# Side-chain substitutions in a minibinder against a Paenibacillus XRE-family regulator

The target is a DNA-binding transcriptional regulator from Paenibacillus with an XRE-family helix-turn-helix domain.

Target sequence: MLSQRLLALRKEKKLTQQEISKLLKMARTTYSGYENGSREPDNETLDKIANFFGVSVDYLLGRTEQKKQVLSESSRVLIDSLNLTDEEIMSRIKFEVDGIALEEEDIIRFIALVRTERAMKKNRDKTE

Starting minibinder sequence: NPAGERPPLIPIEIVVTIDEDTPELRALARALGRPLGELLAREVRRRLGPDVQVIPPIFVRKAQ

Structure prediction before any mutation:
């Protein structure tokens, strides 16, 4: 099940095995082994792969048919349930882009943009 | 088609560090990392052209 879902997810992103293995910081032969079933990833590697694709480990392992969760929908639910201010988010979460830490001012602008962009652009919430 | 890859491919590595490893904070970190990646990809495409493929891998880890 994992092998089939990895193949489908990789093809959806239009990546070669060489490209995805570089992005996941693993050998191409290691990734190829996961995809063809000759090698099983450990839990830490499953987490890396799941995070990369934006899916759960349970989805990768075939334990759910729930496809990729829409991350923007999840963040809305989680922000509401945690009742966190921007300052609390800033104190609990740090961002690095290509190894460079984002400064507090930039993160505040980013959070504000995310909240504003959702309100101003089409909500791409699932229509169910 | 050279190399069979989608050229040009620009990876932008996003690392989100959370101070506690809880399902809620981990999910929030992923949820915030995605829009950051989309914003960065949009900026890269604006500067370099709409055909550029930007892949922002997002890694979530716990602080020490």
């Amino acid at each position: 099940m994992l092998s089939q879902r990895l193949l489908a997810l990789r093809k959806e992103k239009k990546l070669t095995q060489q490209e995805i293995s570089k992005l996941l910081k693993m050998a191409r032969t290691t990734y190829s082994g996961y995809e063809n079933g000759s090698r099983e990833p450990d839990n830490e590697t499953l987490d890396k792969i799941a995070n990369f694709f934006g899916v759960s480990v349970d989805y990768l392992l075939g334990r759910t048919e729930q496809k990729k969760q829409v991350l923007s929908e999840s963040s809305r639910v989680l922000i509401d349930s945690l009742n966190l201010t921007d300052e609390e988010i800033m104190s609990r979460i740090k961002f690095e882009v290509d190894g460079i830490a984002l400064e507090e001012e930039d993160i505040i602008r980013f959070i504000a943009l995310v909240r504003t962009e959702r309100a101003m652009k089409k909500n791409r919430d699932k229509t169910e | 088609n050279p190399a069979g890859e989608r050229p040009p491919l620009i990876p932008i590595e996003i690392v989100v560090t959370i101070d506690e490893d809880t399902p809620e904070l981990r999910a929030l970190a992923r949820a915030l990392g995605r829009p950051l990646g989309e914003l960065l990809a949009r900026e890269v495409r604006r500067r370099l052209g709409p055909d550029v493929q930007v892949i922002p891998p997002i890694f979530v880890r716990k602080a020490q």

All structures and binding outcomes described here are computed predictions, not experimental measurements.

## The paired strand and its surroundings

Asp19→Ser with Pro56→Val yields a binder predicted to grip the target more firmly than the starting design, and this variant becomes the baseline. Ser19 keeps the aspartate's backbone hydrogen bond and packing with target Arg92 but gives up its salt bridge, and binder Glu20 also loses its bridge to that arginine. Loop position 56 makes no steady target contact as either residue. The contacts do not explain the gain, and neither substitution can be credited alone.

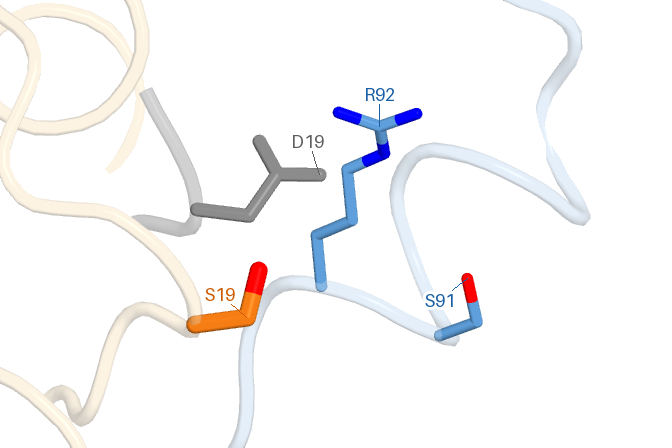
Asp19→Ser beside target Ser91 and Arg92, with the old side chain in gray, the new one in orange and target residues in blue. Each close-up shows one of several predicted models, with close polar atoms joined by dashes; the description keeps to bonds found in a majority of the models.

With Val15→Ile, the variant is predicted to bind about as well as the baseline, which is retained. Position 15, in the binder's second strand, pairs with target Glu96 through a backbone hydrogen bond that either residue can supply. Added packing elsewhere, including binder Leu32 against target Phe110, brings no evident benefit.

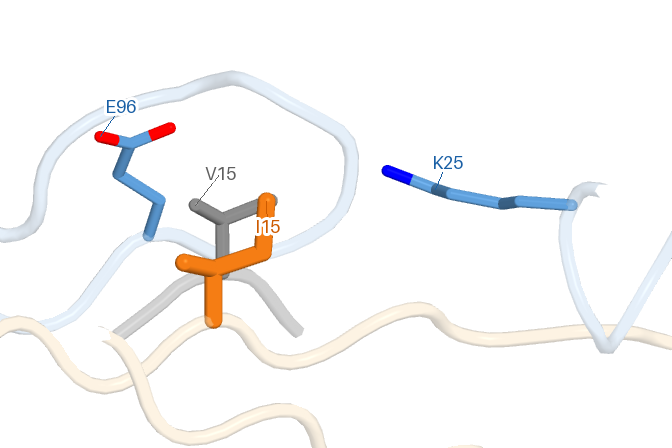
Val15→Ile near target Lys25 and Glu96.

Ala29→Leu is next combined with Phe59→Arg, and the outcome is a large decline in predicted binding. In the baseline, Ala29 in the binder's helix grazes target Ile93, while Phe59 in the fourth strand rests against target Leu24, Lys25 and Lys48. The variant cannot be placed reliably on the target and is discarded. An arginine between lysines could be repelled, and leucine could crowd the helix, but both explanations are conjecture.

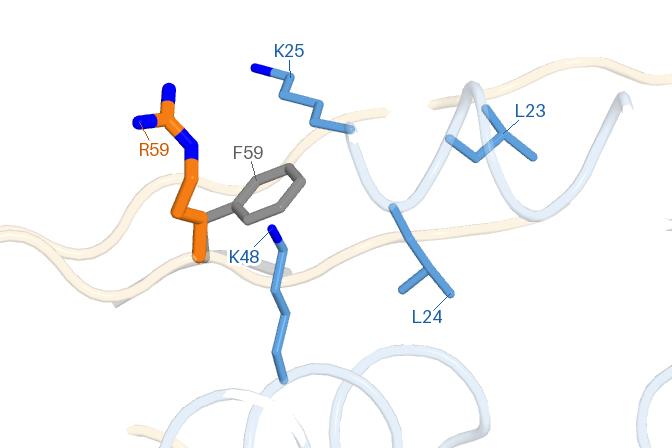
Phe59→Arg with target Leu23, Leu24, Lys25 and Lys48.

Val15→Gln leaves predicted affinity essentially as it is, and the baseline stands. The backbone hydrogen bond to target Glu96 survives the change to a longer, polar side chain, suggesting that the main chain does the work at this position.

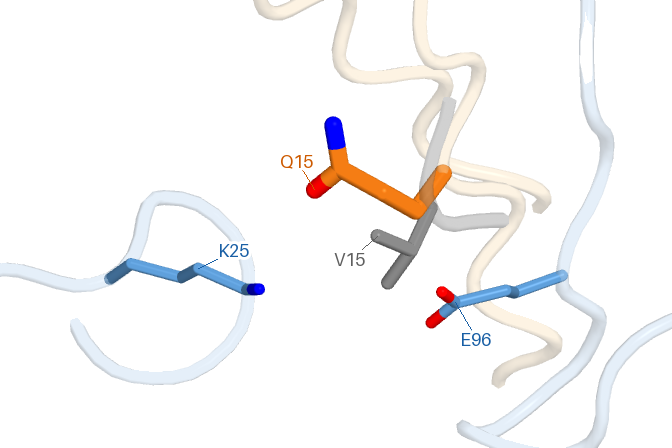
Val15→Gln near target Lys25 and Glu96.

## The helix face and neighbouring strands

Leu39→Met yields a binder expected to hold the target about as firmly as the baseline does, so it is not adopted. This helix leucine has no steady contact in the baseline model, and the flexible methionine only brushes target Phe110 and Leu113. So light a touch, even with new packing of binder Arg34 on target Leu71, appears to add little.

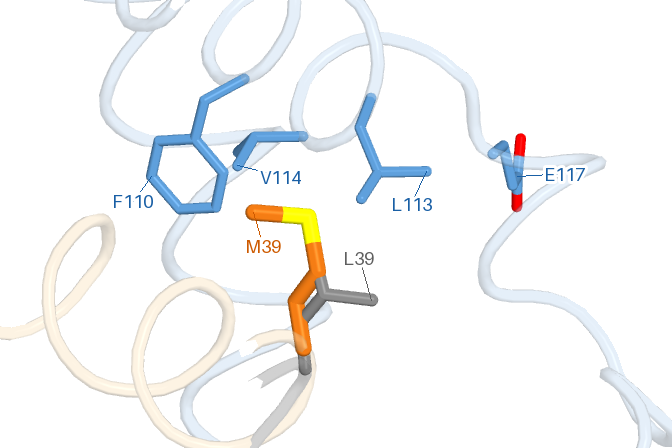
Leu39→Met facing target Phe110, Leu113, Val114 and Glu117.

The variant carrying Val16→Tyr and Leu40→Phe is predicted to be a weaker binder than the baseline and is set aside. In the second strand, Val16 lies against target Phe95, and tyrosine extends this contact to Ile93. In the helix, Phe40 meets target Val97 just as leucine does. No contact is lost, so the cause is uncertain, although one or both rings may be too bulky for this hydrophobic surface.

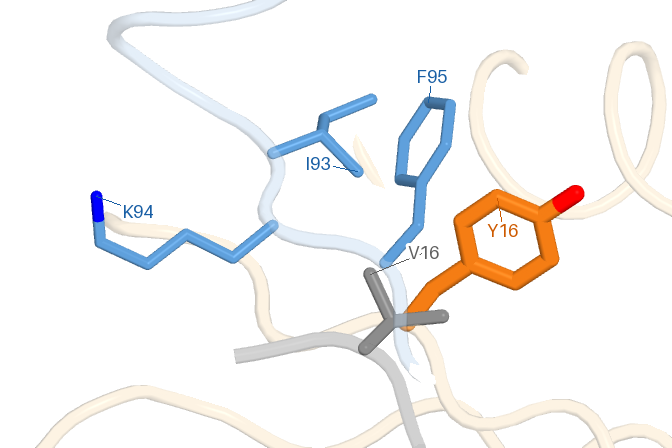
Val16→Tyr against target Ile93, Lys94 and Phe95.

Introducing Ala29→Tyr together with Phe59→Tyr leads to a decline in modelled binding, and the baseline is kept. Binder Tyr29 makes only glancing contact with target Asn51 and Ile93. Tyr59 hydrogen-bonds to the backbone of target Leu23 and packs against Leu23 and Lys25, but leaves the phenylalanine's partners Leu24 and Lys48. The new bond may not repay the shifted packing, or position 29 may lack room for a ring.

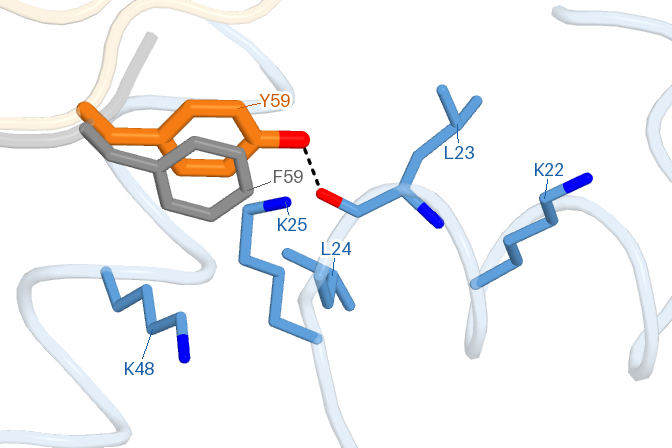
Phe59→Tyr with target Lys22, Leu23, Leu24, Lys25 and Lys48.

Leu25→Arg with Phe59→Met sharply weakens predicted affinity, and neither substitution is carried forward. The variant has no dependable bound arrangement, so only the original contacts can be read. Leu25 in the binder's helix lies against target Arg92 and Ile93, where an arginine would bring positive charge next to both a like charge and a hydrocarbon side chain. Methionine at 59 removes the flat ring that lay along target Lys25 and Lys48. Either could account for the loss.

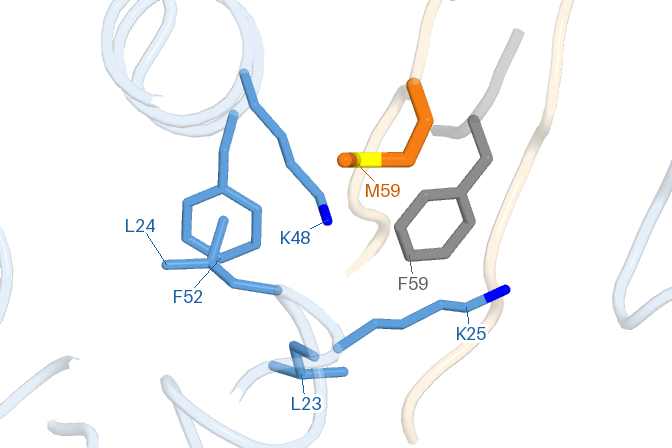
Phe59→Met with target Leu23, Leu24, Lys25, Lys48 and Phe52.

Val15→Thr with Glu24→Ser gives a binder whose computed grip roughly equals that of the baseline, which remains in place. Threonine preserves the backbone bond to target Glu96. In the helix, serine gives up the glutamate's faint contact with target Leu78, while elsewhere binder Pro57 gains packing on target Leu23. Neither substituted side chain seems to bear much of the interface.

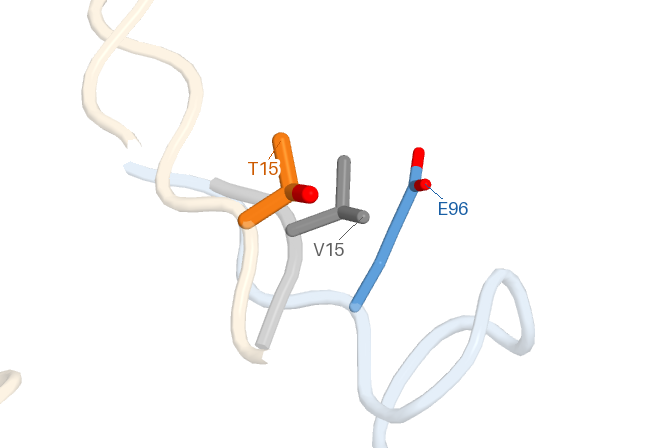
Val15→Thr beside target Glu96.

## Polar contacts along the helix, loops and strands

The variant with Pro8→Met and Pro35→Arg is predicted to be a much stronger binder than the baseline, and replaces it. Neither proline touches the target steadily in the preceding model, nor does Met8 in the first strand. Arg35, however, reaches from the helix to pack against target Phe110 and Glu117 and forms a salt bridge with the latter. Binder Leu9, Leu28 and Leu32 also gain packing on target Glu19, Leu78 and Ser75, respectively. Proline cannot donate a backbone hydrogen bond, so its removal may steady the helix, although the contribution of position 35 is not separated from that of position 8.

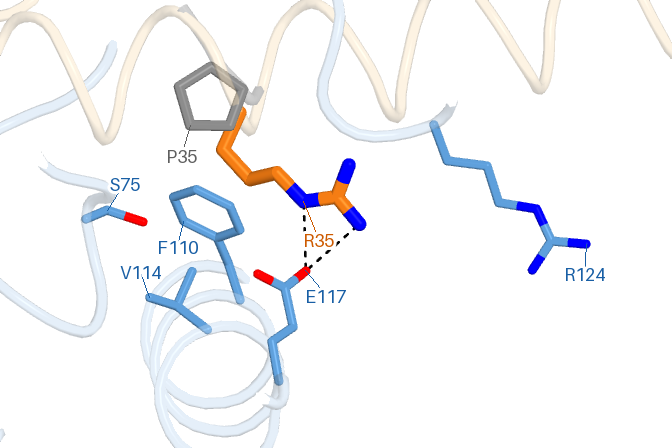
Pro35→Arg with target Ser75, Phe110, Val114, Glu117 and Arg124.

Gln53→Asn is then made in the binder's third strand. The outcome is an improvement in predicted binding, and the variant becomes the baseline. Both amides hydrogen-bond to the backbone of target Lys13. Elsewhere, binder Pro7 gains packing on target Lys14, while binder Leu36 loses it on target Phe95. The gain belongs to this single substitution, perhaps because the shorter side chain makes the same bond with less flexibility to surrender.

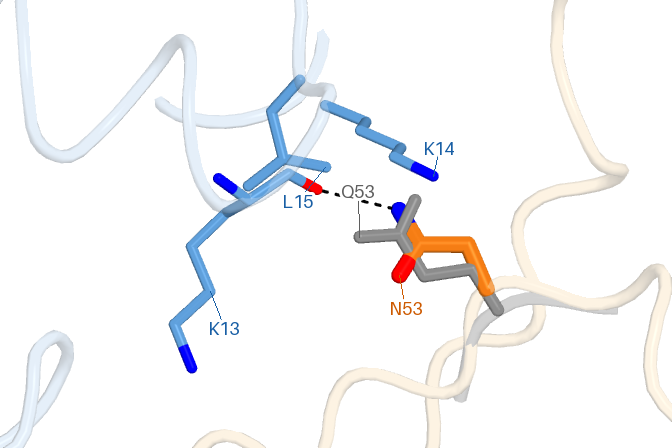
Gln53→Asn beside target Lys13, Lys14 and Leu15.

Glu13→Arg with Ser19→Trp weakens predicted affinity and is not retained. Both loop positions keep their backbone bonds, 13 with target Asp98 and 19 with target Arg92, against which tryptophan also packs. The salt bridge from binder Glu13 to target Lys25, however, gives way to neighbouring positive charges, and binder Phe59 loses its contact with that lysine. Despite some new packing elsewhere, repulsion is a plausible cause, though the tryptophan may contribute.

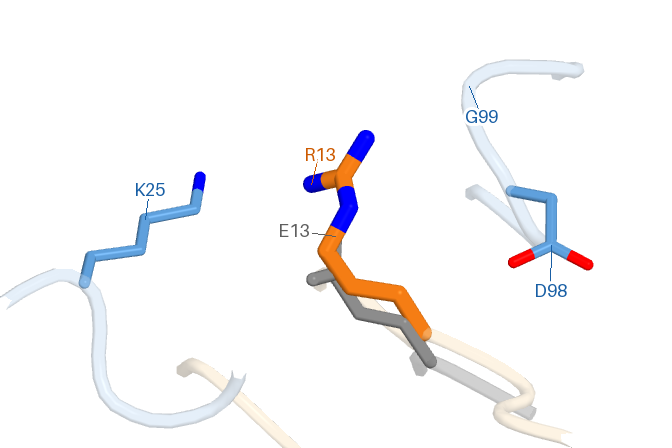
Glu13→Arg with target Lys25, Asp98 and Gly99.

Val15→Tyr with Leu36→Val yields a binder predicted to grip far less firmly than the baseline, and it is dropped. Tyr15 retains the backbone bond to target Glu96. In the helix, Val36 keeps the leucine's contact with target Phe110 and adds Phe95, and binder Leu40 also reaches Phe110. Binder Leu32, though, loses its packing on target Phe110, Ile111 and Val114. The shorter, β-branched valine may reseat the helix, but an effect of the tyrosine cannot be excluded.

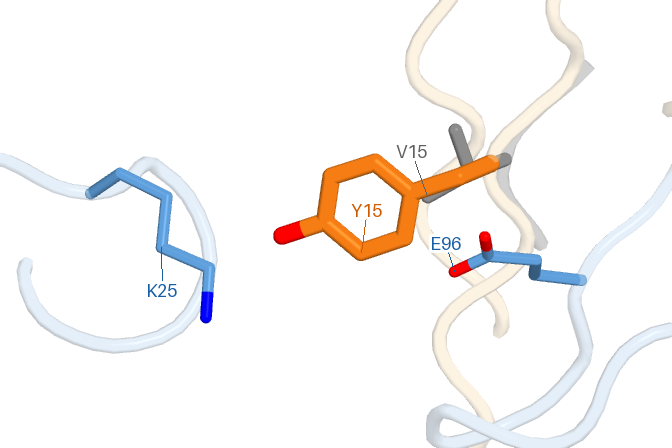
Val15→Tyr near target Lys25 and Glu96.

The variant combining Ser19→Asp and Arg61→Gln is expected to be about as good a binder as the baseline, which is unchanged. Binder Asp19 restores the salt bridge to target Arg92, and Gln61 in the fourth strand removes a positive charge near target Lys25 without forming a steady contact. Both changes look electrostatically favorable, yet together they bring no gain, possibly because water already screens these charges.

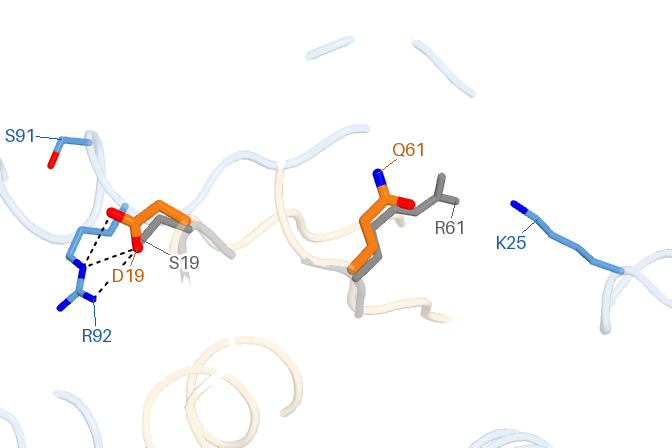
Ser19→Asp and Arg61→Gln with target Lys25, Ser91 and Arg92.

Ala27→Glu and Arg35→Glu are made together in the helix, with no appreciable change in predicted binding, so the baseline is kept. Glu27 packs against target Leu78, which alanine only skims. Glu35 abandons target Phe110 and Glu117 for Ser75, packing against it and hydrogen-bonding to its side chain and backbone. Binder Leu28 trades target Leu82 for Ser75, and binder Leu32 loses target Ile111. The salt bridge to Glu117 thus appears replaceable in this setting, consistent with part of the earlier gain coming from the removal of proline.

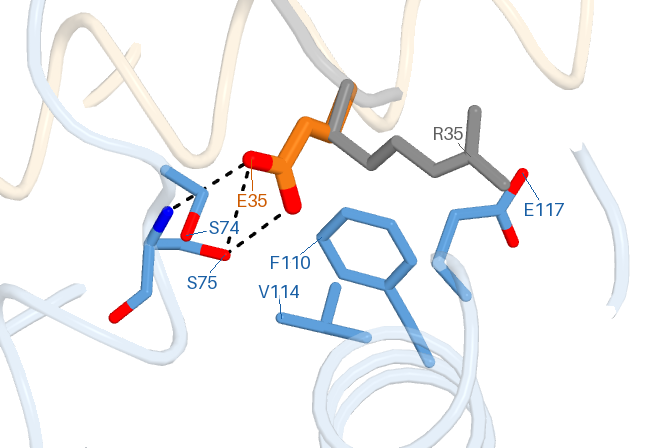
Arg35→Glu with target Ser74, Ser75, Phe110, Val114 and Glu117.

Val15→Ile, now applied to the current baseline, again leaves predicted affinity about the same and is not adopted. The backbone bond to target Glu96 persists, and the extra carbon finds no new partner.

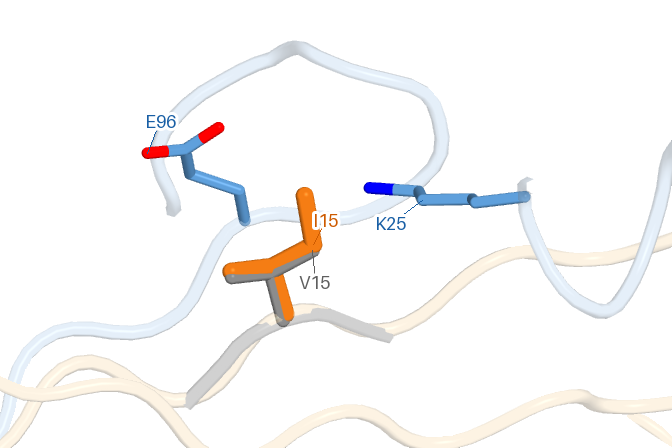
Val15→Ile in the current baseline, near target Lys25 and Glu96.

Val52→Ala yields a binder modelled to hold the target about as firmly as the baseline, which is retained. Neither side chain at this third-strand position contacts the target steadily. Binder Pro7 and Leu32 lose packing on target Lys14 and Ile111, respectively, at no evident cost.

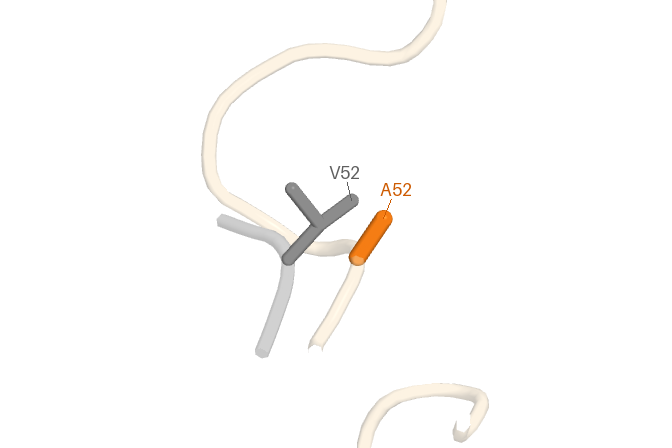
The binder's Val52→Ala substitution, with no target residue close enough to be drawn.

## The interface the target favors

The best design is the baseline established by Gln53→Asn, which also carries Pro8→Met, Asp19→Ser, Pro35→Arg and Pro56→Val. It is predicted to bind far better than the starting design, with a confidently modelled interface.

Final minibinder sequence: NPAGERPMLIPIEIVVTISEDTPELRALARALGRRLGELLAREVRRRLGPDVNVIVPIFVRKAQ

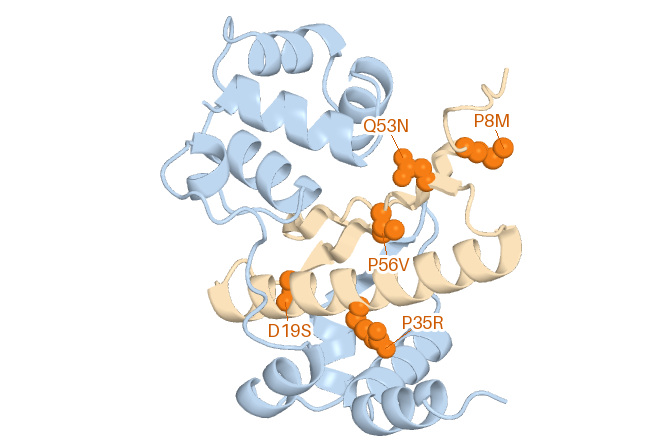
The whole final complex, with the target in pale blue, the binder in pale orange and side chains that differ from the start as orange spheres.

The predictions favor a binder that pairs its backbone with the target's strand region, joining binder positions 13, 15, 17 and 19 to target Asp98, Glu96, Lys94 and Arg92. Position 15 accepts valine, isoleucine, glutamine or threonine, and position 19 needs no salt bridge. Beside this pairing, they favor aliphatic side chains, namely binder Val16 and leucines 25, 28, 32, 36 and 40, over a hydrophobic surface that includes target Ile79, Ile93, Phe95, Val97 and Phe110. Position 35 is best occupied by a polar residue compatible with a helix, either arginine reaching target Glu117 or, alongside Glu27, glutamate reaching target Ser75.

On the target's amino-terminal side, the favored binder residues are Asn53 at the backbone of target Lys13, an acidic Glu13 opposite target Lys25, and Phe59 against target Lys25 and Lys48. The models argue against proline at 35, positive charge at 13 or 25, larger side chains at 16, 29 or 40, a shorter one at 36, and replacement of Phe59. Each of these cautions rests on paired substitutions, so they mark likely risks without fixing the cost of any single residue.